Refining an antibody against a TRASH domain-containing protein

The target is a TRASH domain-containing protein from Sulfolobaceae.

Target sequence: MQDPVCKMEVENTTPYRINYRGITYYFCSKGCLDEFKKNLTKYVSPADLNKKIDVKIVYCRPCKYMDRALNLARDILSYFEEVNVELVQGDRGILDIYVNDELVFSRYIEKRFPESEEILKSIGQKLQLARQS

Starting antibody Fv, numbered sequentially along each chain: VH: EVQLVESGGGLVQPGGSLRLSCAASGYTLSSYRMHWVRQAPGKGLEWVGYNFLSRGSTNYNEKFKGRFTISSDKSKNTAYLQMNSLRAEDTAVYYCSRFDSLTGFDYWGQGTLVTVSS VL: DIQMTQSPSSLSASVGDRVTITCRASQAVSFFLAWYQQKPGKAPKLLIYSADTLQTGVPSRFSGSGSGTDFTLTISSLQPEDFATYYCQERKGRLFTFGQGTKVEIK

The predicted pose of the binder on its target:
């Protein structure tokens, strides 16, 4: 493993590590880890960030939308190994789905619940548009 | 342009082993799942499994788990199907195919014939 | 786990005929259903993905429809180059299953 700050080879057993958007970075020291945390954009390649698809599901916990959110997350993770899913509790009837910070579905706007298929298709299209070569 | 070329097929005795190769060109192999699909003479298509190199994952049709191993070599842009404990019913043309997350099996190799016979 | 059954297993048709092939899954599948064409001695070729969307370069006489467990491939006016075997293929999560195939023959 290469420390992204000092470029030294480090073993994957180092206690100095961080996971940022699905990528684990390993460091030779706390100093390198702290420098990375202070200056993420200096050390994290924009191309690596653009290869990741992050899905955020914001769901109303009091409305009992948790099972819907969990089922959607399970479907997404079952179909796409290159996608990360974040579940965020909300209230007041919210069910919002973001793909790479872009809102792709809102219960407030659509006045219905999302079908898994439409969300999966949106994710597949974003993966296809990402440069994977 | 994207091209996939299988090799390593041939005649092998029951109980034997064989390793098939799938050389990819025109794209980076690690960016896509690479699948193996086989077709026995006069029969339909049968999914074998895939390797997804960038995620370090493999998945198999349960029928082949334990006998077949799918792997890839990033430096050679090549996928492999290691077949062990071969049986007569494994006689087939073996294809590799690239899997796109939206469109599916969008590119296929020409296939390589494996014959298991004494 | 999922079984895909195509109907018919084979059919004979003339140039210009409308041909319909069906694919039934043993369980509901997502819209990721695809159709492939295979000519003798050749690799399969993707025709339709997402149940109803034509792959680039596929003639418009091919169309797909269906959802849930029942899917259909239609060739509106059969051409000489369309005599081939057709396969549906489903995806459930990370598992993949082909139908057994439908052979479309002259006459």
């Amino acid at each position: 493993m290469q420390d992204p700050v000092c470029k030294m080879e480090v073993e994957n057993t180092t206690p100095y590590r961080i996971n940022y958007r699905g990528i684990t970075y390993y460091f030779c020291s706390k100093g390198c880890l702290d420098e990375f945390k202070k200056n993420l954009t200096k050390y994290v390649s924009p191309a690596d960030l653009n290869k990741k698809i992050d899905v955020k599901i914001v769901y109303c916990r009091p409305c009992k939308y948790m099972d819907r959110a969990l089922n959607l997350a399970r479907d997404i993770l079952s179909y796409f190994e290159e996608v990360n899913v974040e579940l965020v509790q909300g209230d007041r009837g919210i069910l919002d789905i973001y793909v790479n910070d872009e809102l792709v579905f809102s219960r407030y706007i659509e006045k219905r619940f999302p079908e898994s298929e439409e969300i999966l298709k949106s994710i597949g299209q974003k993966l296809q548009l990402a440069r994977q070569s | 342009e994207v091209q996939l070329v299988e090799s390593g097929g041939g005649l092998v005795q029951p109980g034997g082993s064989l390793r098939l190769s799938c050389a990819a060109s025109g794209y980076t192999l690690s960016s896509y799942r690479m699948h193996w699909v086989r077709q026995a003479p006069g029969k339909g298509l049968e999914w074998v499994g895939y390797n997804f190199l960038s995620r370090g994952s493999t998945n198999y049709n349960e029928k082949f788990k334990g006998r077949f191993t799918i792997s890839s070599d990033k430096s050679k842009n090549t996928a492999y199907l290691q077949m062990n404990s071969l049986r007569a019913e494994d006689t087939a043309v073996y294809y590799c195919s690239r899997f796109d997350s939206l469109t599916g099996f969008d590119y296929w190799g020409q296939g390589t014939l494996v014959t298991v016979s004494s | 786990d999922i079984q895909m059954t195509q109907s018919p297993s084979s059919l004979s048709a003339s140039v210009g005929d409308r041909v319909t092939i069906t694919c039934r899954a043993s369980q509901a599948v997502s819209f990721f259903l695809a159709w492939y064409q295979q000519k003798p001695g050749k690799a399969p070729k993707l025709l339709i993905y997402s149940a109803d969307t034509l792959q680039t370069g596929v003639p418009s006489r091919f169309s797909g429809s269906g959802s849930g467990t029942d899917f259909t491939l239609t060739i509106s006016s059969l051409q000489p180059e369309d005599f081939a075997t057709y396969y549906c293929q489903e995806r459930k999560g990370r598992l993949f299953t082909f139908g057994q195939g439908t052979k479309v023959e002259i006459k």

All structures and binding changes here are computed predictions, not measurements.

The first trial makes the replacement heavy L102F in the starting design, and predicted binding is about the same. In CDR-H3, the leucine rests against G124 and Q125 on a target helix. Phenylalanine keeps those contacts and extends to Q128, so there seems to be room for a ring but little reward for it. The starting sequence remains the working design.

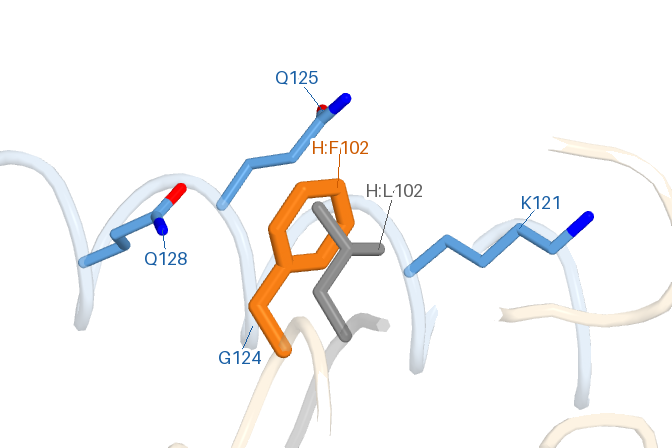
Heavy L102F beside target K121, G124, Q125 and Q128, with the old side chain gray, the new one orange and the target's residues blue. Dashes in these pictures mark polar contacts in a single prediction; the description keeps to bonds found in a majority of the models.

Light F31R makes for a worse binder in the model. This CDR-L1 phenylalanine lies against target E117 and K121, and its backbone hydrogen-bonds to E117. Arginine keeps the E117 contacts but forms no salt bridge and loses K121. A positive charge may be unwelcome so near that lysine, and the phenylalanine stays.

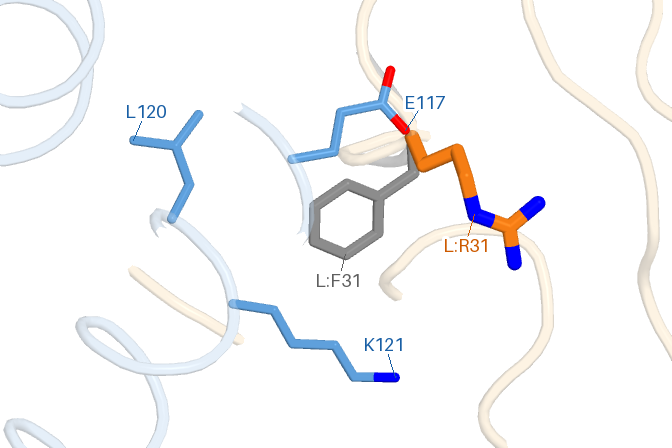
Light F31R with target E117, L120 and K121.

Heavy Y50H is predicted to weaken binding sharply. The CDR-H2 tyrosine leans against E81, in a target loop, and hydrogen-bonds to it. Histidine is shorter and may be unable to reach the glutamate, but the model cannot place this variant reliably, so its contacts are unknown. It is set aside.

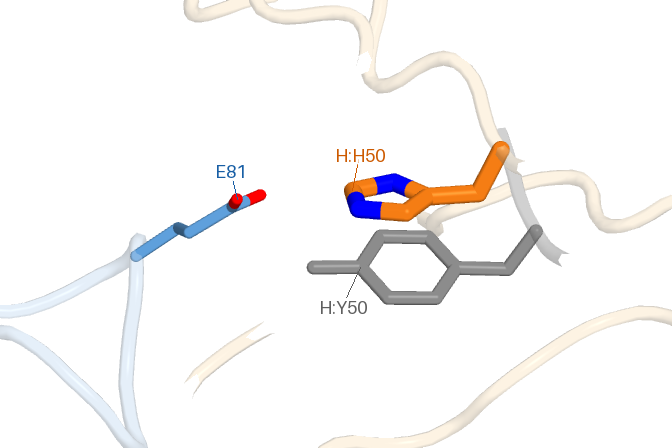
Heavy Y50H with target E81.

Introducing light R94H leaves predicted affinity roughly unchanged. The CDR-L3 arginine forms a salt bridge with target E81 and a hydrogen bond to the backbone of L77, whereas histidine only grazes S78 and E81. Heavy R33 also loses its salt bridge to target E82, and light S30 its hydrogen bond to Y79. The contacts do not explain why this costs so little. With nothing gained, the arginine stays.

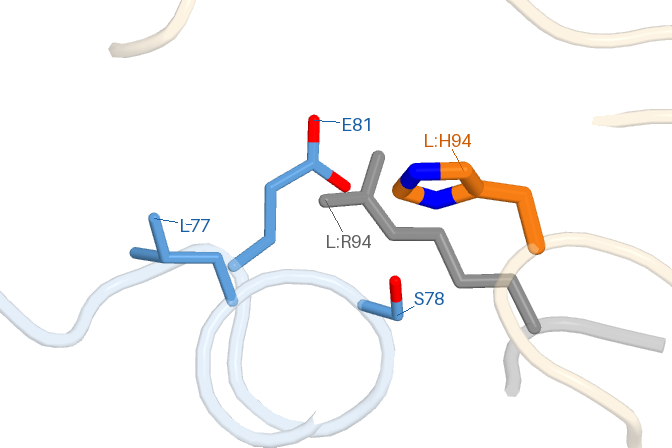
Light R94H with target L77, S78 and E81.

The heavy L102I variant is the stronger binder by prediction. Isoleucine moves the contact along the target helix, from G124 and Q125 to L127, Q128 and R131. New hydrogen bonds join heavy R55 to the backbone of target E82, light Y49 to Q128, and the light G93 backbone to Y79. Heavy R33 and F52 let go of target E82, and light S30 loses its bond to Y79.

Leucine, phenylalanine and isoleucine are all hydrophobic, so shape probably matters here: branching next to the backbone may seat the loop differently. This variant becomes the working design.

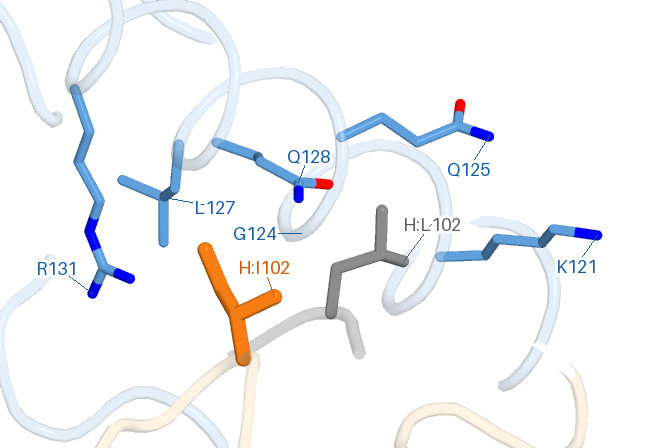
Heavy L102I with target K121, G124, Q125, L127, Q128 and R131.

Next door, heavy T103K makes for a worse predicted binder. The threonine has no lasting contact with the target, and lysine only brushes Q128. Meanwhile heavy I102 comes away from target L127 and R131, and light R94 from S78. The long, charged side chain may unsettle the loop, and it is not kept.

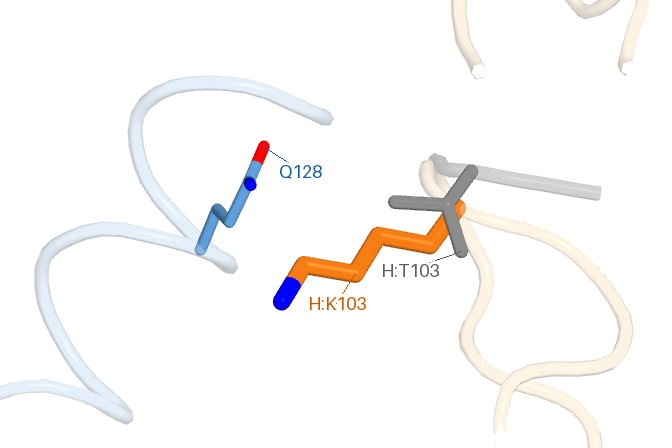
Heavy T103K with target Q128.

Light F32H is predicted to weaken binding greatly. This CDR-L1 phenylalanine nestles against target Y79, F80 and L120, a hydrophobic patch where the two contacted helices come together. The variant yields no dependable bound structure, but a smaller, more polar ring is plausibly a poor match for that surface. Phenylalanine is retained.

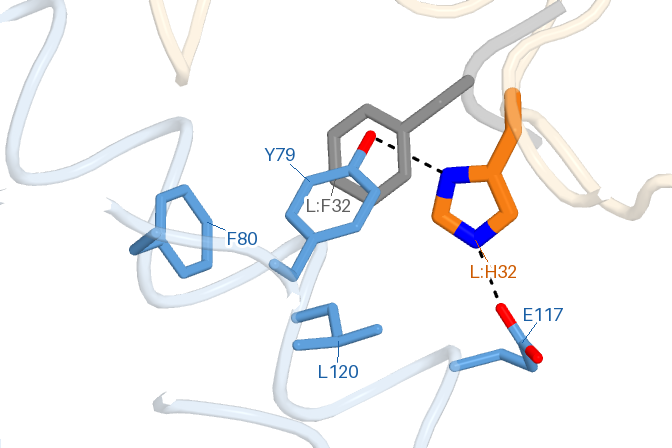
Light F32H with target Y79, F80, E117 and L120.

Introducing light R91H causes a large drop in predicted affinity. From CDR-L3, the arginine lies along target Y79 and hydrogen-bonds to its backbone. Histidine probably lacks the reach to do both, although the model is too unsure of the complex to show this. The working design stays as it is.

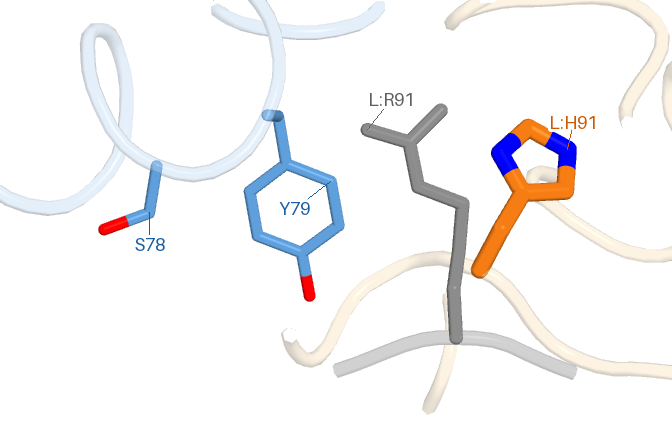
Light R91H, laid onto the earlier design's pose, with target S78 and Y79.

The heavy D100W/light R94N variant is computed to bind more weakly than the working design. In CDR-H3, the aspartate's salt bridge with target R131 gives way to a tryptophan that touches L127 and R131 and hydrogen-bonds to the L127 backbone. The light-chain asparagine bonds to the backbone of target S78 but gives up the arginine's salt bridge with E81.

Heavy R33 and F52 regain target E82, while heavy S101 trades F80 and E82 for the G124 backbone and heavy I102 loses L127. The lost charge pairs could explain the decline, but neither replacement is tested alone. Both are dropped.

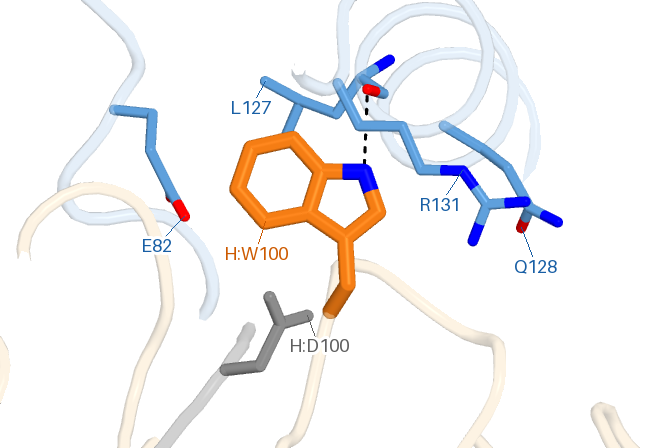
Heavy D100W with target E82, L127, Q128 and R131.

Light G93I makes for a far worse binder in the prediction. This CDR-L3 glycine hydrogen-bonds to target Y79 through its backbone. Glycine allows close approaches and backbone angles that a bulky, branched residue resists, which may be the trouble, though no trustworthy complex emerges to check. Glycine stays.

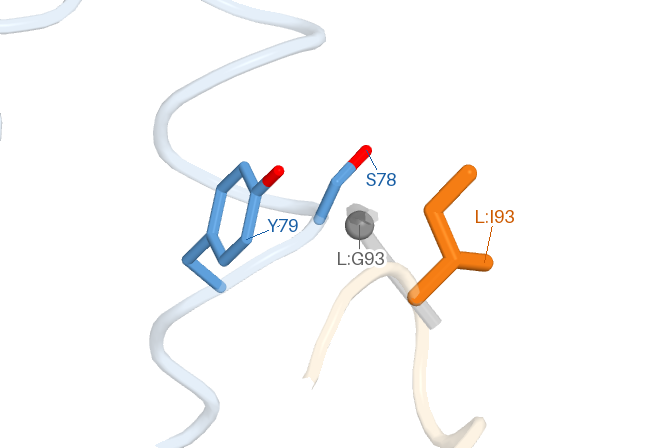
Light G93I with target S78 and Y79.

Heavy F52Y is predicted to leave binding about where it was. Either ring sits against target E81 from CDR-H2, and the added hydroxyl finds no hydrogen-bond partner on the target. Heavy I102 loses touch with target R131, at no evident cost. The replacement is not carried forward.

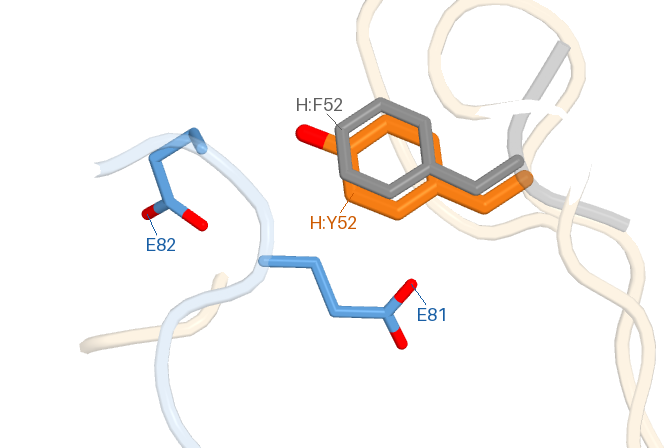
Heavy F52Y with target E81 and E82.

Introducing light V29Y/F31L increases predicted affinity. The valine makes no consistent contact, but tyrosine reaches from CDR-L1 to both target helices, hydrogen-bonding to D75 and meeting Y79, S116, E117 and L120. Leucine preserves the phenylalanine's contacts with target E117, L120 and K121, and the backbone makes a hydrogen bond to E117.

The heavy chain adjusts too: its S31 and Y32 engage target R131, and its R33 recovers the E82 salt bridge. Heavy R55 and S101 lose hydrogen bonds to target E82, and heavy I102 leaves L127. A large ring with a polar tip suits the mixed surface the tyrosine finds, but the gain belongs to the pair, since neither replacement is isolated. Both enter the working design.

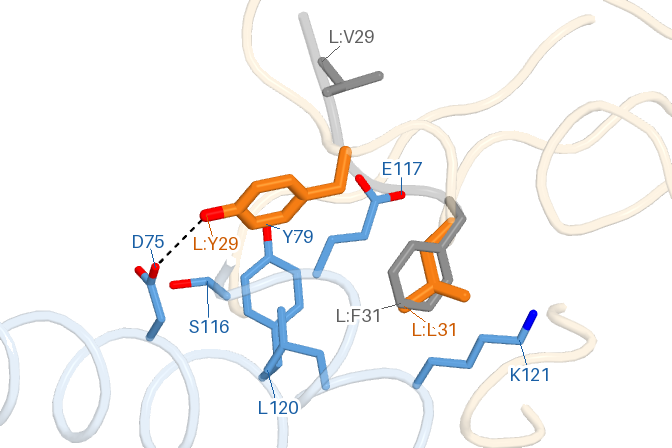
Light V29Y/F31L with target D75, Y79, S116, E117, L120 and K121.

The light F32R variant is a much weaker binder, according to the model. In the working design the phenylalanine rests against target Y79; with arginine, the binding arrangement becomes uncertain. Together with the histidine result, this suggests that the site wants a nonpolar ring and tolerates polar or charged groups poorly. Arginine is not adopted.

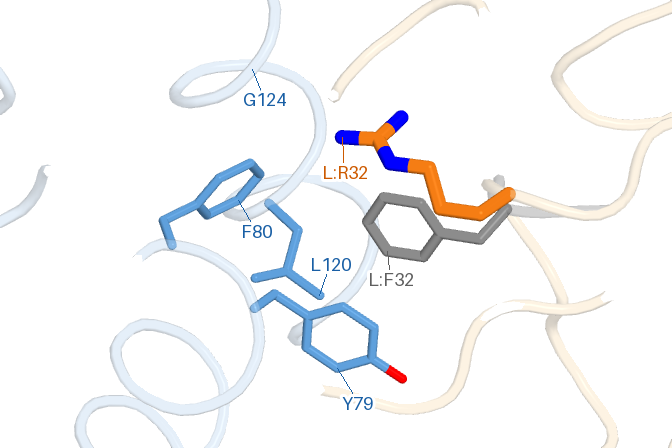
Light F32R, laid onto the earlier design's pose, with target Y79, F80, L120 and G124.

Heavy F99L makes for a better predicted binder. Neither side chain at this CDR-H3 position keeps in touch with the target. Elsewhere, heavy S101 settles against target G124 and light F32 against F80, while heavy D100 loses its salt bridge to R131 and heavy T103 a hydrogen bond to Q128. The smaller residue may let the surrounding loops fit more closely, though the contacts give no direct explanation. It joins the working design.

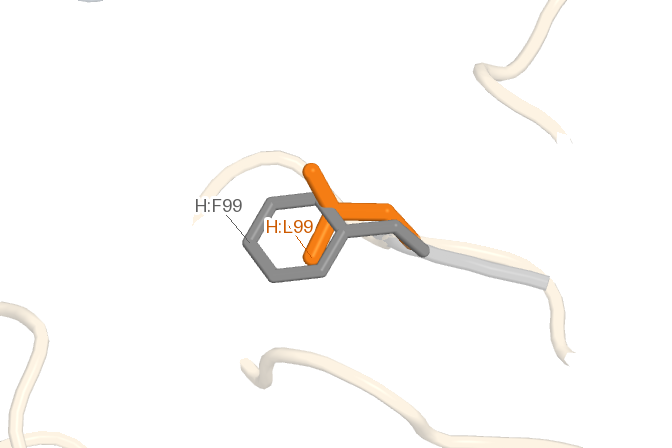
Heavy F99L, with no target residue close enough to be drawn.

Heavy Y32E/Y50N is predicted to weaken binding. The CDR-H1 glutamate keeps the tyrosine's contact with target R131 and adds a salt bridge, but asparagine loses hold of target E81. Around target R131, a backbone hydrogen bond passes from heavy S31 to heavy L99, and heavy R98 replaces heavy R33 as a nearby like charge. Heavy S101 also slips off target G124.

Losing heavy Y50 is a plausible cause, given the earlier histidine result, but this trial cannot separate the replacements. Neither is kept.

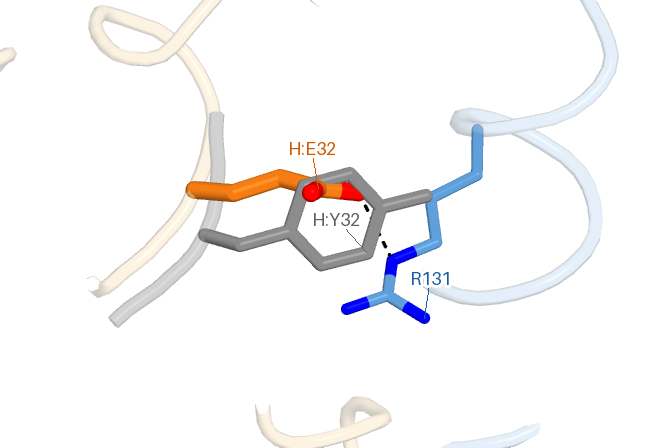
Heavy Y32E with target R131.

The best design overall carries heavy F99L/L102I and light V29Y/F31L. It is predicted to bind far better than the starting antibody, and its interface is modelled with confidence.

Final sequence: VH: EVQLVESGGGLVQPGGSLRLSCAASGYTLSSYRMHWVRQAPGKGLEWVGYNFLSRGSTNYNEKFKGRFTISSDKSKNTAYLQMNSLRAEDTAVYYCSRLDSITGFDYWGQGTLVTVSS VL: DIQMTQSPSSLSASVGDRVTITCRASQAYSLFLAWYQQKPGKAPKLLIYSADTLQTGVPSRFSGSGSGTDFTLTISSLQPEDFATYYCQERKGRLFTFGQGTKVEIK

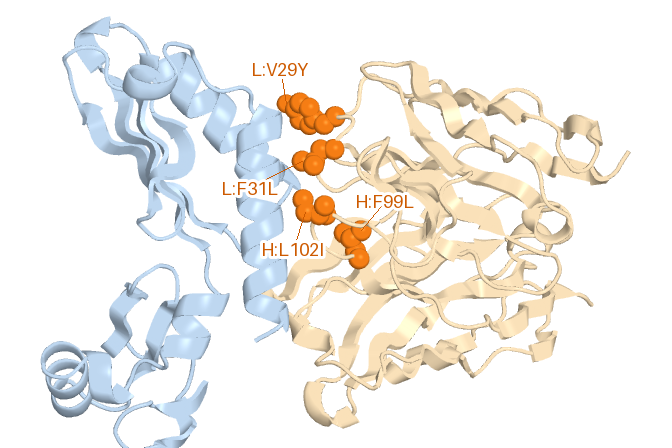
The whole final complex, with the target pale blue, the binder pale orange and the side chains that differ from the start as orange spheres.

The predictions favor a binder that holds the target's hydrophobic patch at Y79, F80 and L120 with a nonpolar ring at light 32, a long arginine at light 91 and glycine at light 93. Beside it, they favor tyrosine at light 29 paired with leucine at light 31, covering target D75 and the helix from E117 to K121. The target's acidic E81 and E82 are met by hydrogen-bond donors and positive charges, including heavy Y50 and R33. Along target G124 to Q128, the preference is for branched, hydrophobic isoleucine at heavy 102, with leucine behind the interface at heavy 99.

There is some latitude at heavy 52, which accepts tyrosine, and light 94, which accepts histidine. The predictions argue against shortening heavy Y50 or light R91, adding bulk at light G93, making light 32 polar, or placing a long positive side chain at light 31 or heavy 103.